Client: The target is the SOS response-associated peptidase YedK from Halobacteria: MCGRYALFAPPDELAERFSVPVPETSPTYNAAPSQHLPIVPDDAEEIRLARWGLTPEWADEERDLINARAETIEEKPSFRDARRCLVPANGFYEWVEADGGKRPYYVTRRDGDPFAMAGLRTRWEPPTKQTGLDSFSGGGPDSEEPAAIETFAVVTTEPNEVVEKLHHRMAVILSREHEREWLSGEPFSLAPAEELRTYPVSTAVNSPGNDSPELVREAADV

The starting minibinder is: VSKDDAEDALYYLEAYILSQNPDLRESIRRSGRPYRFRYDGYDFEFYVRPDGSQYLKYGDETFPKR

The predicted pose of the binder on its target:
């Protein structure tokens, strides 16, 4: 599962890594559900900001689906019509049961490079507050802002040898050379487990409002 | 509602709702009253026992089962 991650790579690094234009964004060491975060959509023309919390196109209200199980995405009504994306990250956090409570761990690449998680995306249009007068008057509003929201979920799978010590599910971390295959509708290819490392971090990450480089530092007194 | 649906709902509750409301879990434990929430169109009840263990209900079903 993925419920918190970090994306602190600056926009120019993301633009080079994914070979697409990147809008102005702020780094975050504590990306949480409901935030608007960078994704690489399946059309791969540019990075877009999307809400973490997928809402199916057919839904009449927000659904906030933060994860999608790879084993069932083609069958589940909430996911089977979703489009694909990449979810850039520097690493993700996982909380592990330990003596005296849960301890956060950070999972990241050994080489320090950003990676892509497999994602699903949907453009969702919230219900419009429209009167019958607008429909009959023919008058246009002053601005034609789309109400649509890009939304996404992180795809999950069985854990590898690194993550299985932390949780029984993991985010699909794509092998770099097969990212485009995911976007095109092919089965995913995982990054090898030996490219990953994990270490405990400060419980400061528990509060989603904390956002500092210290969150990804290995905890000294663990 | 499947076991996987309930597991995903619990993970969502912890990752989003409980993380943004740090006193909520203890309040649920002390009161013995459920916390009601919706996930993927399903209505769940979240419970925390006096010993700190937790479970979800969906209707008459309890998760984890058995």
């Amino acid at each position: 599962m993925c419920g918190r991650y970090a994306l602190f790579a600056p926009p120019d690094e993301l633009a080079e890594r994914f070979s697409v234009p990147v809008p102005e964004t702020s780094p975050t060491y504590n990306a949480a559900p409901s935030q608007h975060l960078p994704i690489v959509p399946d059309d791969a023309e540019e990075i877009r900001l999307a809400r973490w919390g997928l809402t199916p196109e057919w839904a009449d209200e927000e659904r906030d689906l933060i994860n999608a199980r790879a084993e069932t995405i083609e069958e589940k009504p909430s996911f089977r019509d979703a489009r694909r994306c990449l979810v850039p990250a520097n690493g993700f956090y996982e909380w592990v049961e330990a003596d005296g409570g849960k301890r956060p761990y950070y999972v990241t690449r050994r080489d320090g490079d950003p990676f892509a998680m497999a994602g699903l995306r949907t453009r969702w249009e919230p219900p419009t507050k429209q009167t019958g007068l607008d429909s009959f008057s023919g008058g246009g509003p002053d601005s034609e802002e789309p109400a649509a929201i890009e939304t996404f979920a992180v795809v999950t799978t069985e854990p590898n040898e690194v993550v299985e010590k932390l949780h029984h599910r993991m985010a699909v971390i794509l092998s770099r050379e097969h990212e485009r295959e995911w976007l095109s509708g092919e089965p995913f290819s995982l990054a090898p487990a030996e490219e990953l490392r994990t270490y405990p971090v400060s419980t400061a990450v528990n509060s989603p409002g904390n956002d500092s480089p210290e969150l990804v530092r290995e905890a000294a007194d663990v | 509602v499947s076991k996987d649906d309930a597991e995903d709902a619990l993970y969502y509750l912890e990752a989003y709702i409980l993380s943004q409301n740090p006193d909520l879990r203890e309040s649920i434990r002390r009161s013995g009253r459920p916390y009601r929430f919706r996930y993927d169109g399903y209505d769940f009840e979240f419970y925390v026992r006096p010993d700190g263990s937790q479970y979800l209900k969906y209707g008459d079903e309890t998760f984890p089962k058995r």

Consultant: Every structure here, and every verdict on whether a swap helps, hurts or preserves binding, is computed rather than measured.

Client: What does Glu14Leu do? Glu14, in the binder's first helix, forms a salt bridge with target Lys102.

Consultant: Predicted affinity falls sharply. No reliable bound arrangement emerges, so the cause is unclear; a bulky, greasy side chain may suit this charged spot poorly.

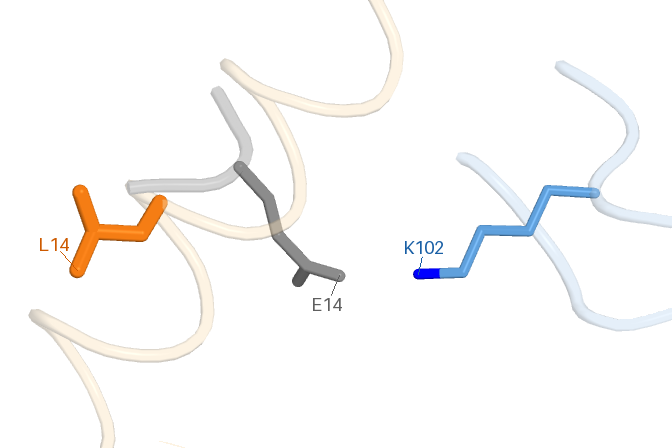
Glu14Leu near target Lys102, overlaid on the earlier pose, with the old side chain gray, the new orange and target residues blue. The close-ups each come from a single predicted structure, whose polar contacts are dashed; only those that persist from model to model count as bonds in the text.

Client: What about Tyr11Ala with Asp40Phe? Helical Tyr11 lies against target Met1, Cys2 and Gly3, hydrogen-bonding to Gly3's backbone and Glu94. Loop residue Asp40 touches target Leu65 and hydrogen-bonds to Ser78.

Consultant: Predicted affinity falls. Ala11 reaches only Met1, while Phe40 meets target Leu65, Ser78 and Phe79. Lost hydrogen bonds at either position could be responsible.

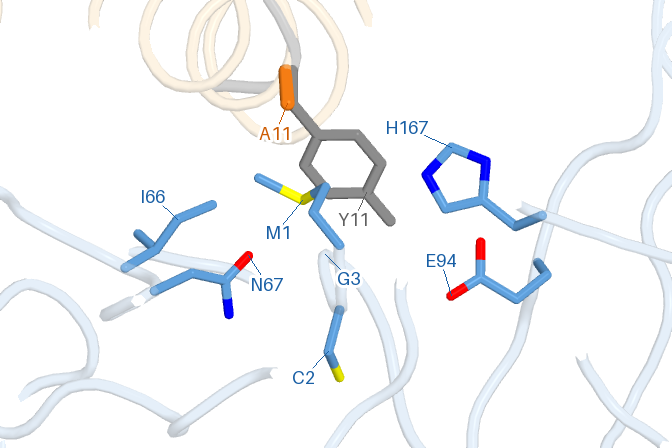
Tyr11Ala with target Met1, Cys2, Gly3, Ile66, Asn67, Glu94 and His167.

Client: And Arg38Lys, in the first strand, where arginine pairs with target Glu61?

Consultant: Modelled affinity holds steady. Lysine keeps the salt bridge, so either positive side chain seems acceptable.

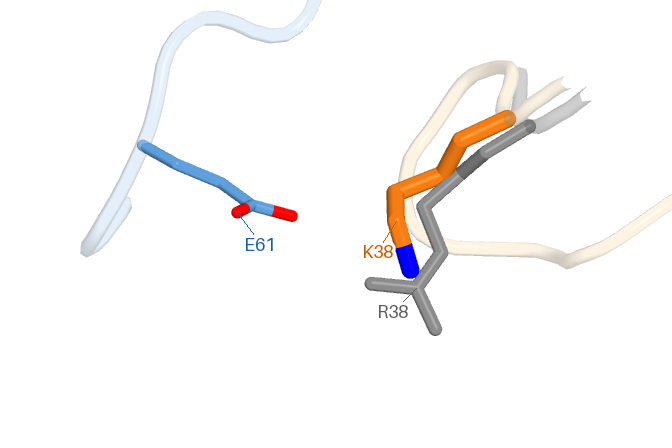
Arg38Lys beside target Glu61.

Client: Suppose Arg38Lys comes with Ser19Thr? Helical Ser19 only grazes target Arg4, Asn206 and Pro208.

Consultant: Again, predicted affinity hardly moves. Thr19 rests against Pro208, and Lys38 makes no lasting contact this time, suggesting the Glu61 bridge is dispensable.

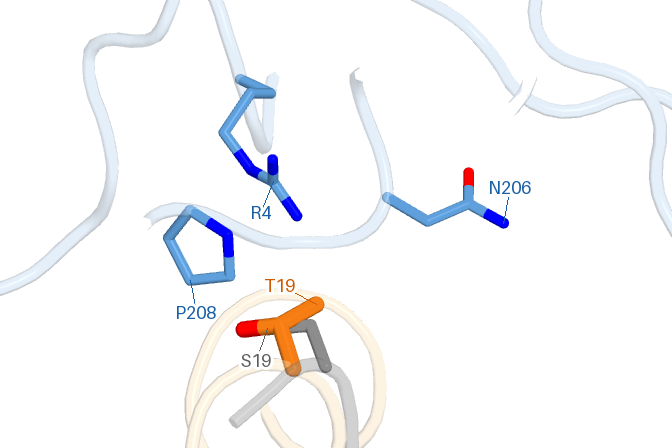
Ser19Thr with target Arg4, Asn206 and Pro208.

Client: How do Ala15His and Asp40Gln fare? Helical Ala15 sits against target Gly3, and Asp40 against Leu65 and Ser78.

Consultant: This candidate's predicted affinity falls. His15 adds target Trp95, and binder Gln20 gains a hydrogen bond to target Ser34, but Gln40 loses the one to Ser78. That loss or crowding by histidine may explain it.

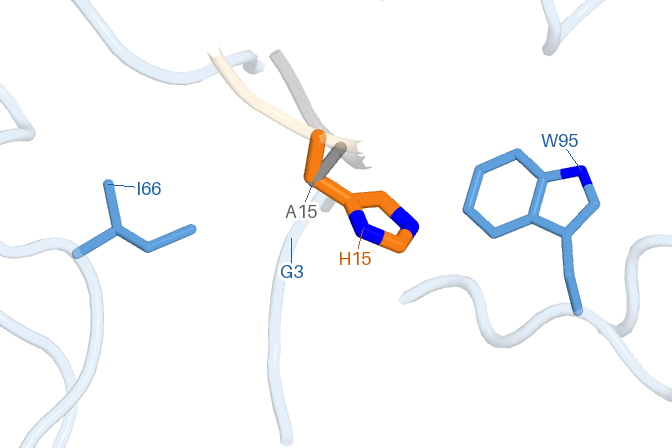
Ala15His with target Gly3, Ile66 and Trp95.

Client: What if Glu14Ala replaces the partner of target Lys102?

Consultant: Computed affinity is essentially unchanged, although alanine makes no persistent contact. The bridge looks optional, so leucine's problem was probably its own bulk or greasiness.

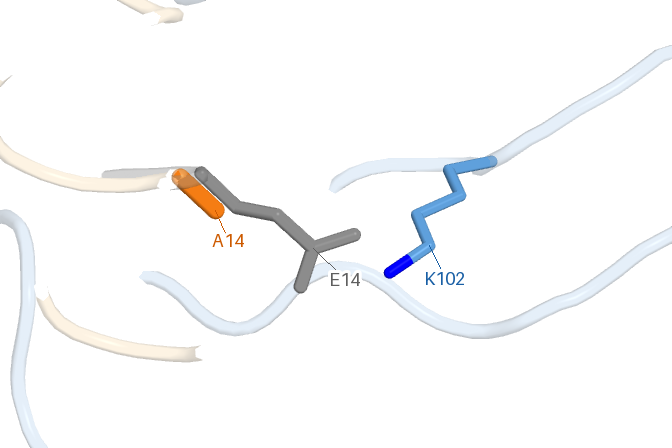
Glu14Ala near target Lys102.

Client: And Glu14Leu with Asp40Glu, changing the contacts to target Lys102, Leu65 and Ser78?

Consultant: Predicted affinity falls steeply, with no trustworthy placement of the binder. Leu14 did that alone, so we learn little about Glu40.

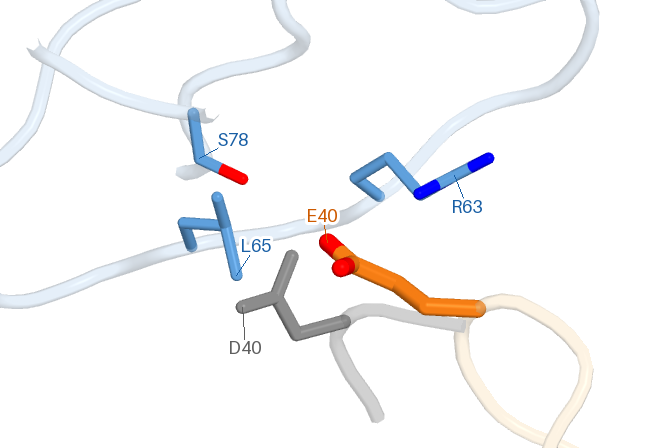
Asp40Glu overlaid on the earlier pose, with target Arg63, Leu65 and Ser78.

Client: What happens with Tyr16Gln? That helical ring leans on target Pro33 and Ser34.

Consultant: Expected affinity stays level. Glutamine retains only Pro33, so the ring appears inessential.

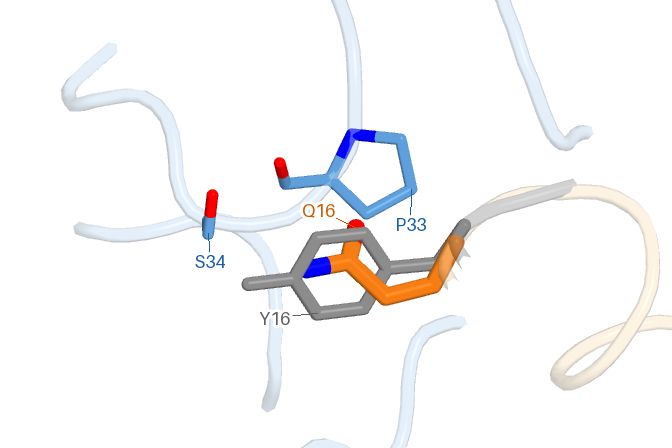
Tyr16Gln beside target Pro33 and Ser34.

Client: And Asp8Glu? Helical Asp8 touches target Met1 and forms a salt bridge with Arg69.

Consultant: Here predicted affinity falls. Glu8 still touches both but loses the bridge, though binder Tyr11 gains a hydrogen bond to Met1's backbone. The extra methylene probably carries the charge out of position.

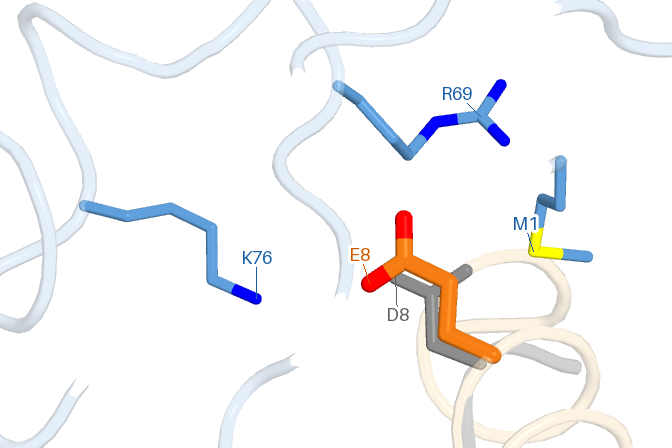
Asp8Glu with target Met1, Arg69 and Lys76.

Client: How about Tyr16Phe with Tyr39Arg? Tyr16 contacts target Pro33 and Ser34; Tyr39, in the first strand, rests on target Leu65.

Consultant: There is a large fall in predicted affinity. Phe16 keeps Pro33, while Arg39 leaves Leu65 to hydrogen-bond with target Asp64's backbone. Binder Glu7 also stops nestling against target His168, and binder Tyr12 against Asp64. Since position 16 tolerated glutamine, Arg39 is the likelier cause.

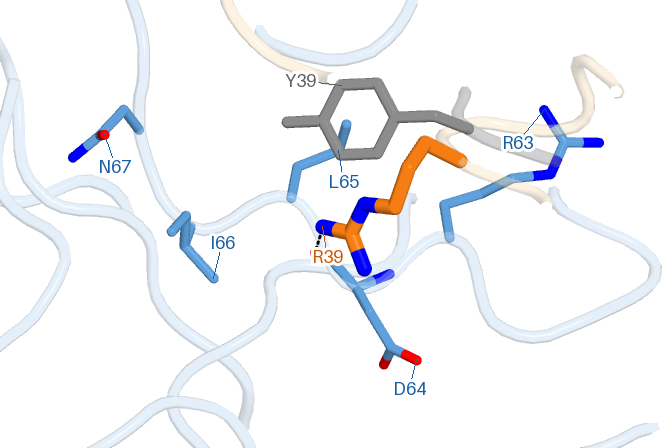
Tyr39Arg with target Arg63, Asp64, Leu65, Ile66 and Asn67.

Client: What of Glu7Asp with Gln54Glu? Helical Glu7 pairs with target Arg69 and hydrogen-bonds to His168; Gln54, in the third strand, has no regular target partner.

Consultant: Modelled affinity is about the same. Asp7 preserves both interactions and Glu54 adds none, which fits that outcome.

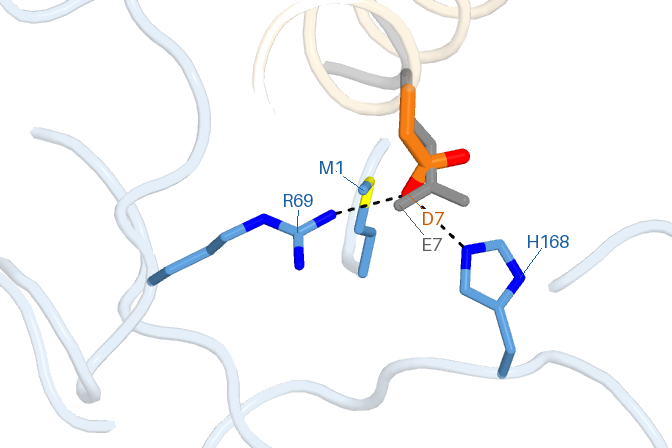
Glu7Asp with target Met1, Arg69 and His168.

Client: And Tyr12Lys, where the helical tyrosine lies against target Asp64?

Consultant: The predictions show no real change in affinity. Lysine hydrogen-bonds to the backbone of target Arg63 and Asp64 and touches Ile66, perhaps compensating for the ring.

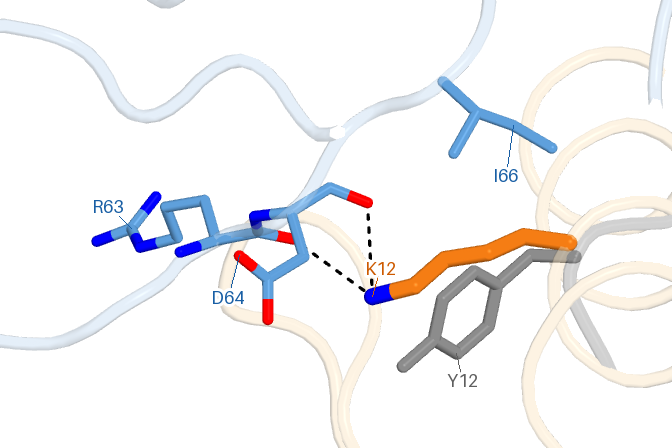
Tyr12Lys with target Arg63, Asp64 and Ile66.

Client: What if Asp8Glu joins Tyr39Arg, altering the contacts with target Met1, Arg69 and Leu65?

Consultant: Predicted affinity falls a long way. Glu8 touches only Met1, and Arg39 again trades Leu65 for Asp64, although binder Asp40 gains a bridge to target Arg63. The fall exceeds that for Asp8Glu alone, suggesting that tyrosine's nonpolar contact with Leu65 matters.

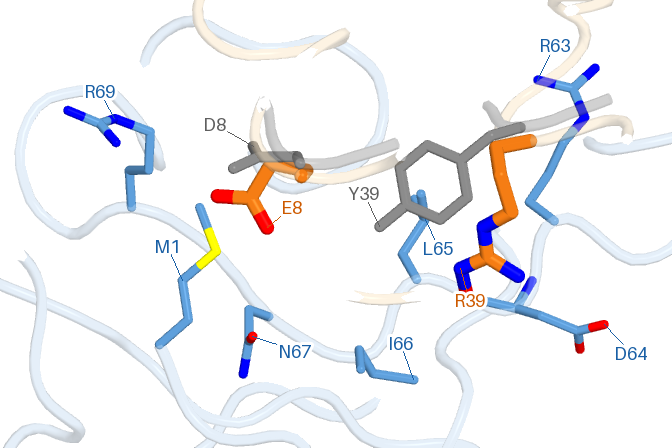
Tyr39Arg and Asp8Glu with target Met1, Arg69 and the stretch from Arg63 to Asn67.

Client: What does Glu7Asp do by itself, at the position facing target Arg69 and His168?

Consultant: Predicted affinity rises, and this candidate replaces the starting design as the current lead. Asp7 keeps both partners and also touches target Met1. A shorter acid may hold the same interactions with less flexibility to lose. Gln54Glu may have masked the gain earlier, though the contacts don't show how.

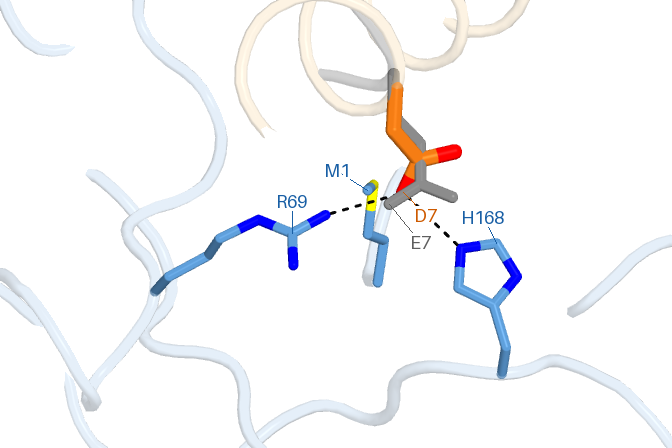
Glu7Asp alone, with target Met1, Arg69 and His168.

Client: Keeping Asp7, what about Gln20Asn with Pro64Asp? Helical Gln20 just brushes target Pro33 and Pro208; binder Pro64, in the fourth strand, has no stable target contact.

Consultant: Computed affinity rises, so both swaps join the current lead. Asn20 merely skims Pro208, and the binder's new Asp64 has no steady partner. However, binder Lys65 now forms a salt bridge with target Glu97, while binder Lys65 and Arg66 approach like charges on target Lys102 and Arg69, respectively. Removing proline may reposition the tail, but neither swap can be credited separately.

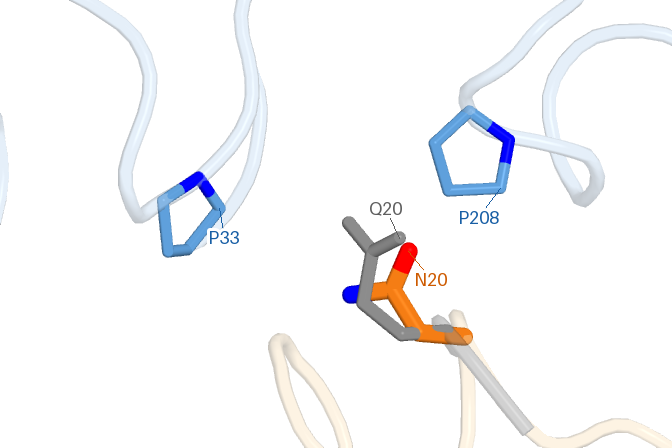
Gln20Asn near target Pro33 and Pro208.

Client: And Tyr35Phe, at a first-strand position with no consistent target contact?

Consultant: Predicted affinity matches the current lead's, and the swap is not kept. Phenylalanine also stays clear of the target, so the hydroxyl seems unimportant.

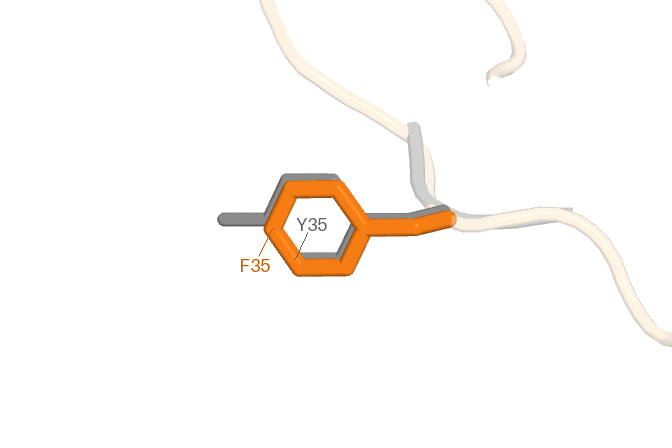
Tyr35Phe, with no target residue close enough to draw.

Client: How about Tyr11Phe with Glu14Ala? In the current lead, Tyr11 touches target Met1, Cys2, Gly3 and His167 and hydrogen-bonds to Gly3 and Glu94; Glu14 pairs with Lys102.

Consultant: Predicted affinity falls heavily. Phe11 stays by the target's first three residues and meets Ile66, but both hydrogen bonds vanish, as does the Lys102 bridge. Binder Asp7, Tyr12 and Ala15 lose packing, while Tyr16 picks up target Asp64. Glu14Ala was neutral in the starting design, which points to Tyr11's missing hydroxyl.

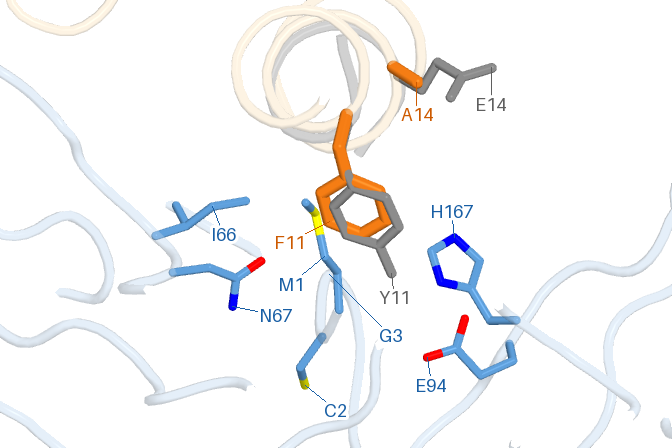
Tyr11Phe and Glu14Ala, with target Met1, Cys2, Gly3, Ile66, Asn67, Glu94 and His167.

Client: Which design comes out best overall?

Consultant: The one carrying Glu7Asp, Gln20Asn and Pro64Asp, with a confidently modelled interface and higher predicted affinity than the start: VSKDDADDALYYLEAYILSNNPDLRESIRRSGRPYRFRYDGYDFEFYVRPDGSQYLKYGDETFDKR

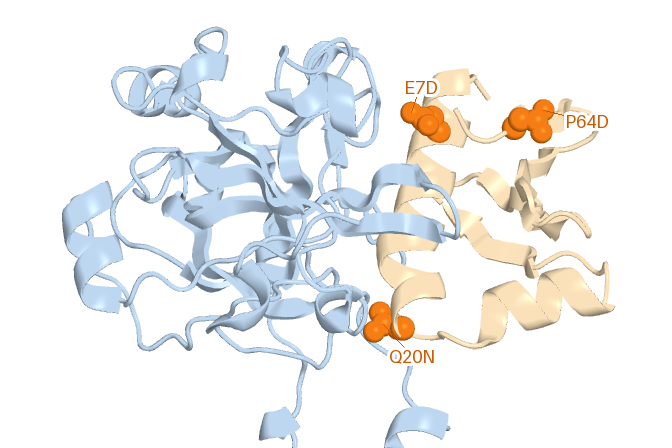
The final complex, target pale blue and binder pale orange, with side chains that differ from the start as orange spheres.

Client: So what does this target want from a binder?

Consultant: The predictions favor an acidic helix face, with aspartate rather than glutamate at binder positions 7 and 8 against target Arg69, and Asp7 also reaching His168. Binder Asp4 and Asp5 bridge to target Arg69 and Lys76, though neither was varied. Position 11 appears to need tyrosine, its ring against the target's N-terminus and its hydroxyl available for Gly3 and Glu94.

With less certainty, because these swaps came in pairs, they favor Tyr39 on target Leu65, Asp40 by target Ser78, a small residue at 15, and Asn20 together with binder Asp64. Positions 12, 16, 19, 35 and 38 tolerate the substitutions tried, and 14 accepts alanine. The predictions argue against leucine at 14, glutamate at 8 and, probably, arginine at 39 or anything that removes Tyr11's hydroxyl.